The target is a hemerythrin-like domain-containing protein from Lysobacter. The site is a helical surface where small and nonpolar residues lie beside charged side chains, and the binder is a nanobody of 118 residues. All structures and binding effects described here come from computation, and none has been measured in a laboratory.

Target sequence: MGLLKRLFGGKPDTDTARTATPDAGQDAGRTIRYDPGLVDGLKDDHQELVAMYTALGERVAAGDFHGVDAALQEFKIRLEAHLLTENVRFYVYVEQSMAEDEVNYELIRGFRKEMNSIARAVVEFVRRYRQQPVGPATQAQFIREHGEVGRLLAQRIAREESELYVLYQP

Starting binder sequence: QVQLVESGGGLVQAGGSLRLSCVVSGSTLNVVVMGWYRQAPGKQRELVAAIYDVFPPLYVDSVKGRFTISKDNAKKTVYLQMNSLKPEDTADYFCNLAYSSSENRDVWGQGTQVTVSS

Structure prediction before any mutation:
């Protein structure tokens, strides 16, 4: 699967123009319509978030503490926007699609809870280092926490892309 | 008890190379970051390089392109390949294991001296 297909698939809002389409009958039991570009867009977000997170570690390791607060703020904004899209578009759709499949419905809700817990750890890390900016005396501590939280972030992304996003179907 | 033993330091001419090794004895359970630090006389200890499982290694700017951190999980060994050495690289080099925040501890080696003559 090529990177270019993921990038092109990240533009779904032009396809969702309100076309009062024949497909309305196919989505009759759902509040949220299927968006064929949603998952590709979410995967593109993941690549961007990983790149931003990696750059935070590189700045601190280099001893370049200037600008870390701004980078943390930008990362937090992008992460929260991504999580909002997941919760209001992806999870709502998938949970509605599985409402009559009790086993899978409970499985998806369990995934949602676990993923939100991981997301909270990442947001808490960003909040702490925005409140107490990293400096020479706390560089080593930042690198430890960056590695620990980075593992959680990578685990979330890997599980979402391999196990969860595949459940997003018409 | 976890112990770290560094080796590979020594005296080298500017432009030369050294490979530092850090052998870990004991459990690496809950280690989140492995790294190399250095301390020149009268200076604070500074990060040189760090490696963890899921992201690329981190380097201080002054060593990027010259130093490479790597690890061998089977041998429980962390390496620092140092190329194009400069006199300002002269320092004691220390291996570090940083454990998860719940343990909130580090393990340090005794260090290995690197001296780069001009």
């Amino acid at each position: 699967m090529g990177l270019l297909k993921r990038l092109f698939g990240g533009k779904p809002d032009t396809d969702t123009a309100r076309t009062a389409t024949p497909d309305a009958g196919q989505d009759a039991g759902r509040t949220i319509r299927y968006d064929p570009g949603l998952v590709d867009g979410l995967k593109d977000d993941h690549q961007e978030l990983v790149a931003m997170y990696t750059a935070l570690g590189e700045r601190v390791a280099a001893g370049d503490f200037h600008g870390v607060d701004a980078a943390l703020q930008e990362f937090k904004i992008r992460l929260e926007a991504h999580l909002l899209t997941e919760n209001v578009r992806f999870y709502v759709y998938v949970e509605q699609s599985m409402a009559e499949d009790e086993v899978n419905y409970e499985l998806i809700r369990g995934f949602r809870k676990e993923m939100n817990s991981i997301a909270r750890a990442v947001v808490e890390f960003v909040r702490r280092y925005r409140q107490q900016p990293v400096g020479p005396a706390t560089q080593a501590q930042f690198i430890r926490e960056h590695g620990e939280v980075g593992r959680l972030l990578a685990q979330r992304i890997a599980r979402e892309e391999s196990e969860l996003y595949v459940l997003y179907q018409p | 008890q976890v112990q770290l033993v560094e080796s590979g330091g020594g005296l080298v001419q500017a432009g030369g190379s050294l490979r530092l090794s850090c052998v870990v004895s004991g459990s690496t359970l809950n280690v989140v970051v492995m790294g190399w630090y250095r301390q020149a006389p009268g200076k604070q200890r500074e990060l040189v390089a760090a490696i963890y499982d899921v992201f690329p290694p981190l380097y201080v700017d002054s060593v990027k392109g010259r130093f490479t951190i790597s690890k061998d999980n089977a041998k429980k060994t962390v390496y620092l390949q140092m190329n194009s050495l400069k006199p300002e690289d002269t320092a004691d080099y220390f291996c570090n294991l940083a454990y998860s925040s719940s343990e909130n501890r580090d393990v340090w080696g005794q260090g290995t001296q690197v001296t780069v003559s001009s």

Residues are numbered sequentially along each chain, so binder positions do not follow an antibody numbering scheme. The site combines the target's Thr54 to Ala62 stretch with its Gln139 to Arg151 stretch. At the start, the binder's CDR2 spans both, while CDR3 makes polar contacts with target Arg144 and Glu148. Each variant is built on the parent, meaning the best design so far.

If the binder takes on Val32Tyr, its engagement with the target will likely be severely impaired. In the parent, this CDR1 valine rests against target Glu148. With tyrosine, the complex cannot be modelled with confidence, so there are no new contacts to read. A plausible explanation is that a space suited to a short, branched side chain cannot take an aromatic ring.

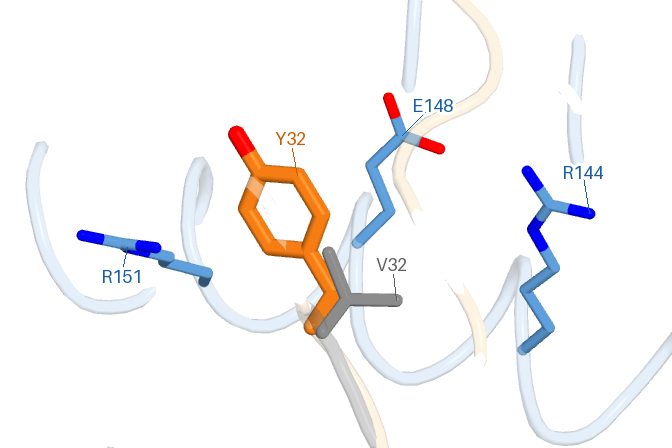
Val32Tyr near target Arg144, Glu148 and Arg151, with the old side chain in gray, the new one in orange and target residues in blue. Each close-up shows one of several predicted models, with close polar atoms joined by dashes; the text goes by what most predictions agree on, which may be fewer bonds.

Val32Tyr+Tyr59Trp likely makes a far poorer binder than the parent. Tyr59, in CDR2, only grazes target Ala61 and Ala62, and again no reliable binding arrangement emerges. The tyrosine at 32 is enough to produce such a loss alone. Tryptophan at 59 does not rescue it, but its own effect remains unknown.

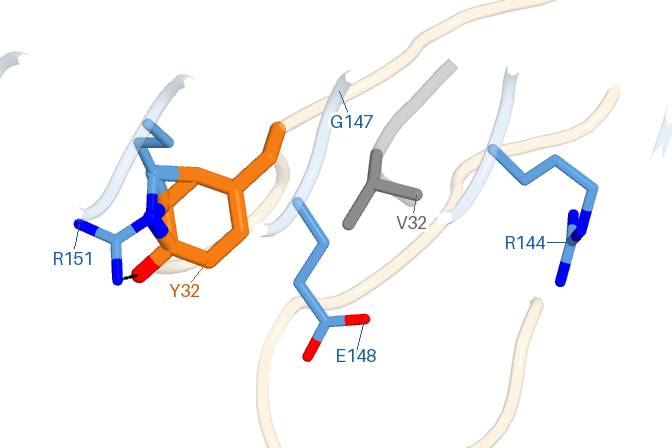
The Val32Tyr change beside target Arg144, Gly147, Glu148 and Arg151.

It seems that Asp106Ile, placed in the parent, is favorable to predicted binding. The CDR3 aspartate forms a salt bridge with target Arg144, whereas isoleucine lies against Arg144 and Ala140. The binder's framework also engages more: Gln44 meets target Pro136, Leu47 makes a backbone hydrogen bond to Gln139, and Trp108 meets Ala140. Binder Pro56 loses its contact with target Thr54.

An exposed salt bridge can be worth little, because both partners give up water to form it. Here the nonpolar contact and the added framework contacts appear to outweigh its loss. This variant becomes the parent.

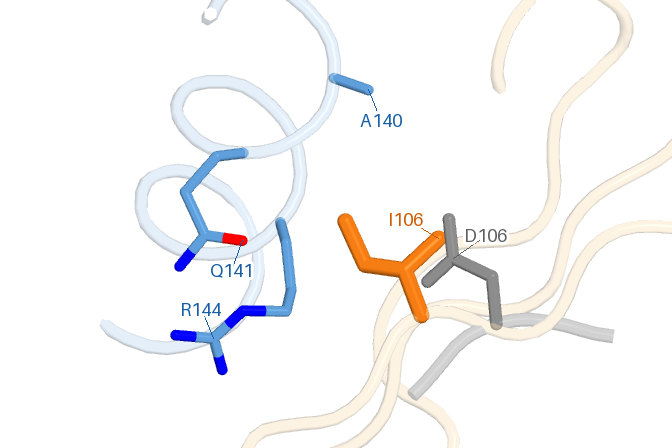
Asp106Ile with target Ala140, Gln141 and Arg144.

Once Phe55Gln+Ser102Tyr is adopted, the binder is expected to hold the target about as before. Phe55, in CDR2, sits against target Tyr53 and Gly150. Glutamine keeps the Gly150 contact, reaches Phe8 and hydrogen-bonds to His146. Nearby, binder Tyr52 gains a hydrogen bond to the backbone of target Ile143 but stops packing against His146. Position 102, in CDR3, has no lasting contact with either side chain. The exchanges may roughly cancel, suggesting that the ring at 55 is replaceable. The parent is unchanged.

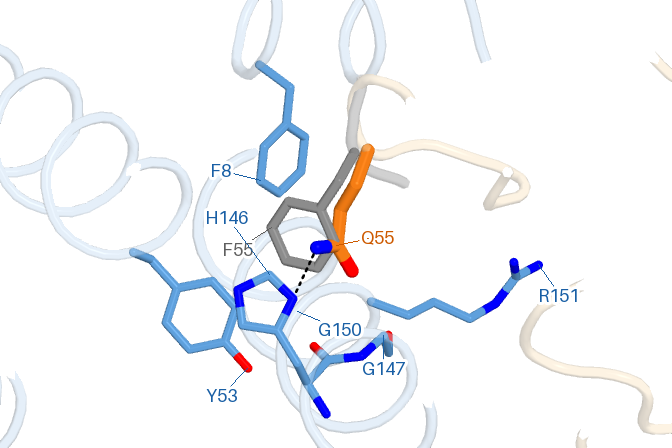
Phe55Gln, with the old binder laid onto the new pose, among target Phe8, Tyr53, His146, Gly147, Gly150 and Arg151.

For Leu29Phe+Tyr52Arg, the computed result for binding is a gain over the parent. Position 29, in CDR1, makes no persistent target contact before or after. In CDR2, Tyr52 lies against target Ile143 and His146 and hydrogen-bonds to the histidine. Arginine keeps that bond and the Ile143 contact, adds a hydrogen bond to the Ile143 backbone, and runs along Gly147. Binder Val32 and Val33 now touch target Arg144, and Leu47 touches Ile143.

Arginine's long, flexible chain and its hydrogen-bond donors seem well suited to a helix face left open by a glycine. The contacts point to position 52, although an indirect effect of Phe29 on loop shape cannot be excluded. Both changes are carried forward.

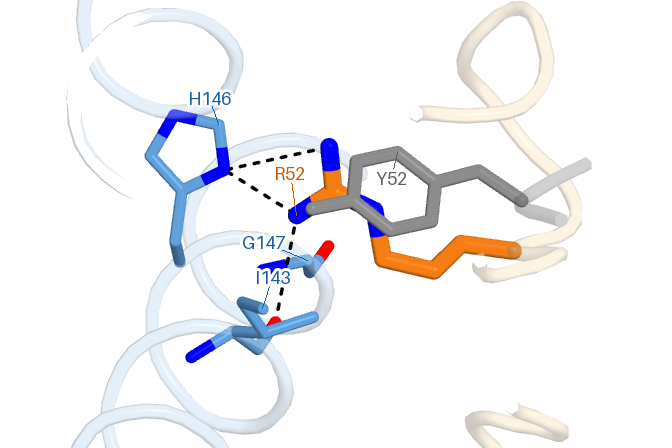
Tyr52Arg against target Ile143, His146 and Gly147.

With Leu58Pro, the binder's engagement with the target will likely be impaired. Leu58, in CDR2, bridges the two stretches of the site by touching target Glu58, Ala61 and Ile143. Proline retains only Ala61. Other binder contacts fall away too: Val32 with Glu148, Leu47 with Ile143, and Arg52 with Gly147. Proline probably lacks the reach to fill this space, and its constrained backbone may shift the neighbors. Leucine stays.

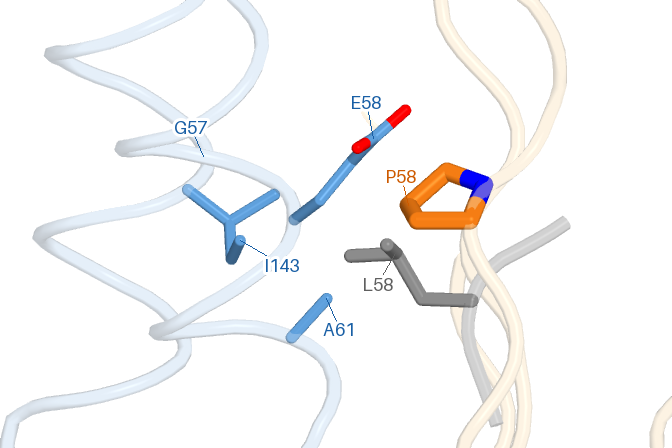
Leu58Pro with target Gly57, Glu58, Ala61 and Ile143.

Arg52Ser likely gives a much poorer binder than the parent. The arginine ties together target Ile143, His146 and Gly147, and with serine the binder has no dependable modelled position on the target. Serine can form hydrogen bonds, but it is presumably too short to reach these partners or to fill the space that arginine and tyrosine occupy.

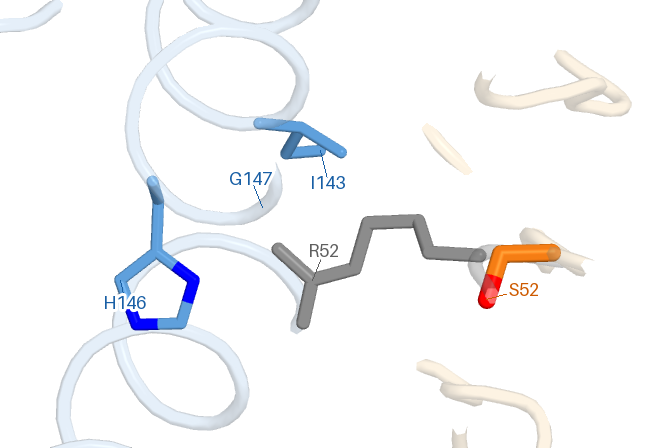
Arg52Ser laid onto the earlier design's pose, beside target Ile143, His146 and Gly147.

It seems that Val33Glu+Ser100Tyr is strongly unfavorable to predicted binding. Val33, in CDR1, nestles against target Ile143 and Arg144, while Ser100, in CDR3, only brushes Arg144 and Glu148. The variant's placement is too uncertain to assign contacts. Glutamate could bury a charge against the isoleucine, even with an arginine nearby, and tyrosine could crowd the loop. Either change, or both, may be responsible.

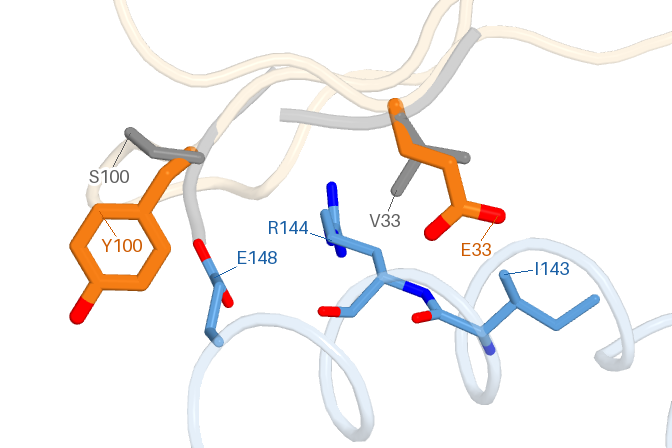
Val33Glu+Ser100Tyr laid onto the earlier design's pose, near target Ile143, Arg144 and Glu148.

Once Arg52Gln+Ile106Asp is adopted, the binder is predicted to hold the target far more loosely. Glutamine loses the hydrogen bonds to target Ile143 and His146 and only skims Gly147. Aspartate restores the salt bridge with Arg144 in place of isoleucine's contacts, which in this parent are with Ala140 and Gln141. Binder Val32 and Val33 leave Arg144 and Gln44 leaves Pro136, while Val32 picks up Gly147 and Asp61 picks up Ala62. The salt bridge evidently does not make up the loss. Since aspartate was already the less favored residue at 106, both changes may contribute.

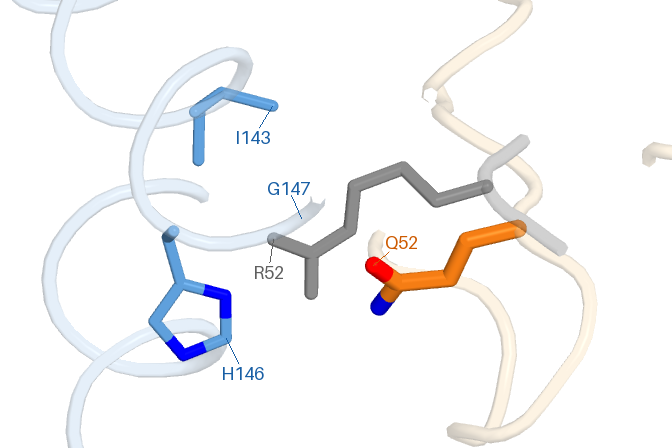
The Arg52Gln change near target Ile143, His146 and Gly147.

For Ser101Ala, the predicted result is parity with the parent. This CDR3 serine hydrogen-bonds to target Glu148 through both its side chain and a backbone contact. Alanine keeps only the backbone bond, which suggests that the hydroxyl adds little, perhaps because water serves the glutamate equally well. With no gain, the parent keeps serine.

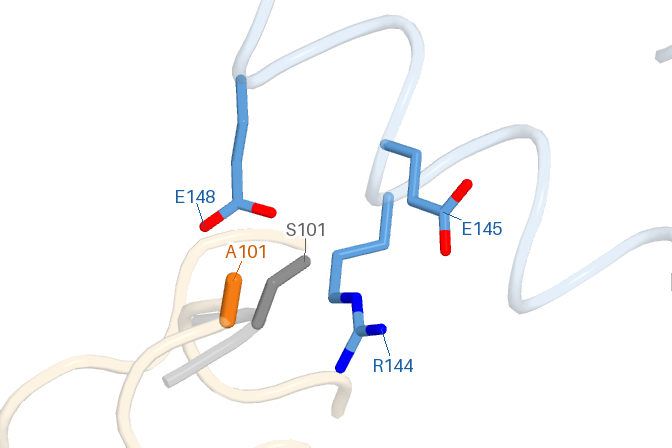
Ser101Ala with target Arg144, Glu145 and Glu148.

If the binder takes on Ala98Thr+Arg105Gln, its engagement will likely be greatly weakened. Both positions are in CDR3, where Ala98 sits against target Arg144 and Arg105 makes only slight contact with it. No trustworthy complex is obtained for the variant. A branched threonine may crowd Arg144, or removing Arg105 may alter the loop's shape, and this pairing cannot distinguish the two.

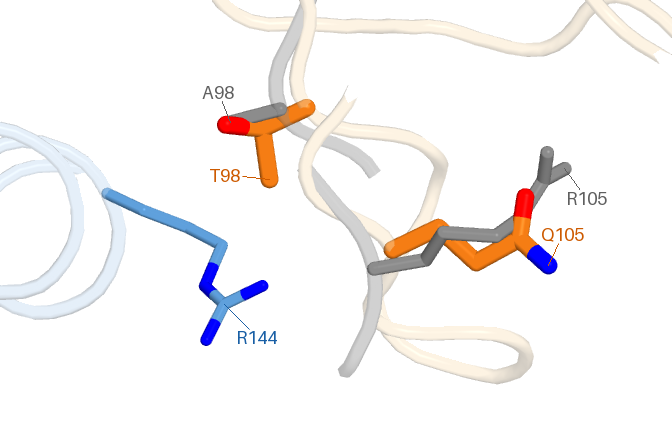
Ala98Thr+Arg105Gln laid onto the earlier design's pose, beside target Arg144.

Arg52Gln+Ser101Arg is likely a far poorer binder than the parent. Gln52 again lacks arginine's hydrogen bonds, with only glancing contact to target His146 and Gly147. Arg101 keeps the backbone bond to Glu148 and lies against it, but forms no salt bridge despite the opposite charges. Binder Val32 and Val33 lose Arg144 and Phe55 loses His146, while Val32 finds Arg151 and Phe55 finds Val50. The recurring pattern implicates Gln52, although neither variant containing it isolates its effect.

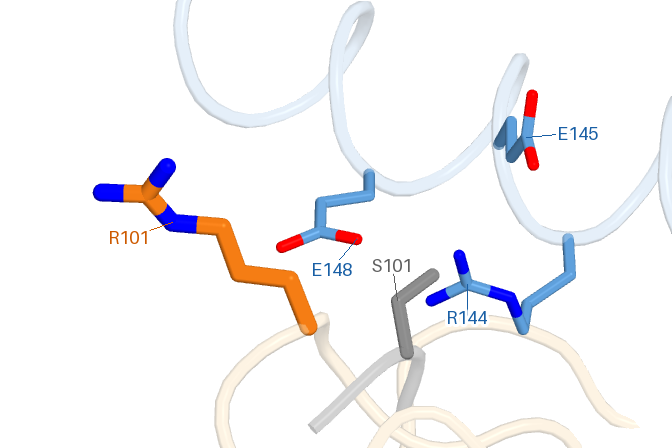
The Ser101Arg change with target Arg144, Glu145 and Glu148.

It seems that Phe55Pro+Ile106Glu, placed in the parent, favors predicted binding. Phe55 touches target Tyr53, Thr54, His146 and Gly150, whereas proline has no sustained target contact. Glutamate exchanges isoleucine's contacts with Ala140 and Gln141 for a salt bridge to Arg144. Binder Pro56 regains Thr54, and Leu47 trades its backbone bond to Gln139 for packing. Tyr37 loses Ala140 and Gln44 loses Pro136.

The contacts alone do not explain the gain. Glutamate is longer than aspartate and may meet Arg144 with better geometry, while proline may stiffen CDR2 in a useful shape. Neither can be credited separately, and both pass into the new parent.

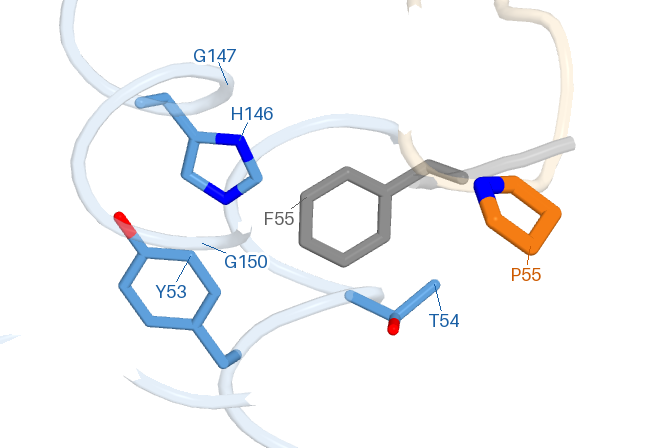
The Phe55Pro change near target Tyr53, Thr54, His146, Gly147 and Gly150.

Once Tyr59Phe+Ala98Val is adopted, the binder is expected to bind much more loosely. In this parent, Tyr59 is only marginally in touch with target Ala61 and Ala62, as Ala98 is with Arg144. The variant cannot be placed with confidence, and such light contacts do not account for so large a loss. This is another poor outcome with a branched residue at 98, hinting at limited room there, but the lost hydroxyl at 59 could also matter.

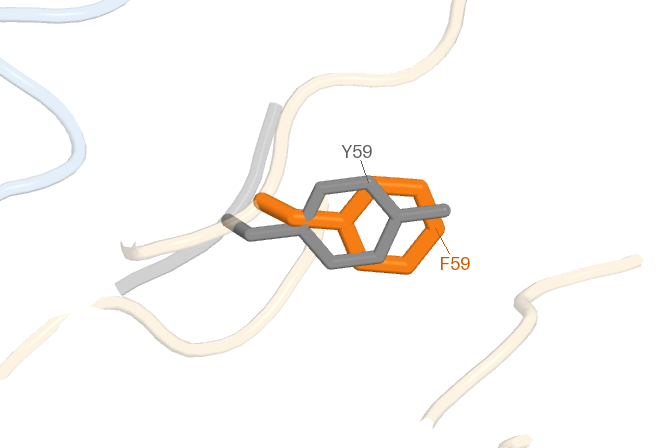
The Tyr59Phe change, with no target residue close enough to be drawn.

For Ser101Asn+Arg105Trp, the computed result is a large loss in binding relative to the parent. Ser101 hydrogen-bonds to target Glu148 and Arg105 lies at the fringe of Arg144, but the variant has no well-defined bound arrangement. Because alanine is tolerated at 101, losing the hydroxyl is an unlikely cause. The added bulk at either position, or the removal of Arg105, may disturb CDR3.

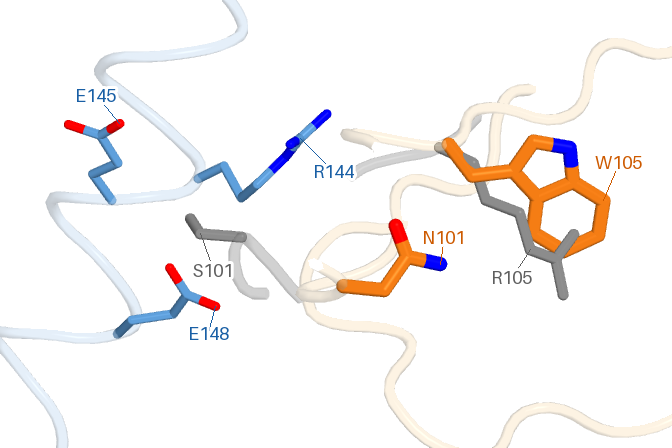
Ser101Asn+Arg105Trp laid onto the earlier design's pose, near target Arg144, Glu145 and Glu148.

The best design overall is the Phe55Pro+Ile106Glu variant, which differs from the start by Leu29Phe+Tyr52Arg+Phe55Pro+Asp106Glu. It is predicted to bind far better than the starting binder, and its interface is modelled with confidence.

Final binder sequence: QVQLVESGGGLVQAGGSLRLSCVVSGSTFNVVVMGWYRQAPGKQRELVAAIRDVPPPLYVDSVKGRFTISKDNAKKTVYLQMNSLKPEDTADYFCNLAYSSSENREVWGQGTQVTVSS

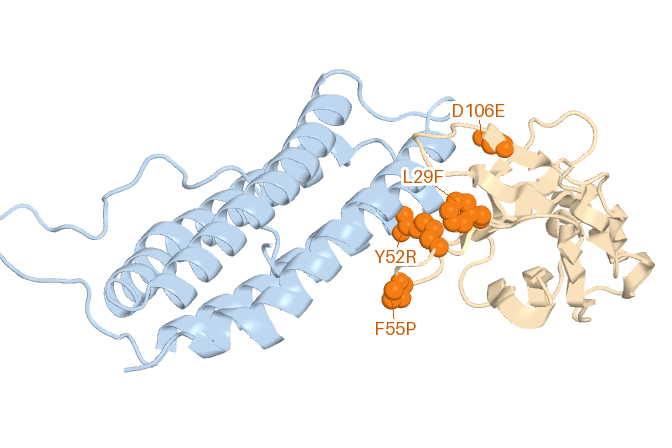
The whole final complex, with the target in pale blue, the binder in pale orange and the side chains that differ from the start as orange spheres.

Against this target, the predictions favor a long hydrogen-bond donor at binder position 52, with arginine reaching the target's Ile143 backbone and His146 while lying along Gly147. They favor compact valines at 32 and 33 against target Ile143, Arg144 and Glu148, and a leucine at 58 spanning the two helical stretches. In CDR3, binder Tyr99, Asn104 and Glu106 hold target Arg144, though the first two are never varied. Isoleucine also serves at 106, so a salt bridge there is optional. Position 101 keeps its backbone bond to Glu148 with either serine or alanine, and position 55 does not appear to need an aromatic ring.

The predictions most clearly disfavor tyrosine at 32, serine at 52 and proline at 58. Glutamine at 52, glutamate at 33, tyrosine at 100, branched residues at 98 and replacements of Arg105 also warrant caution, although each appears only in paired changes.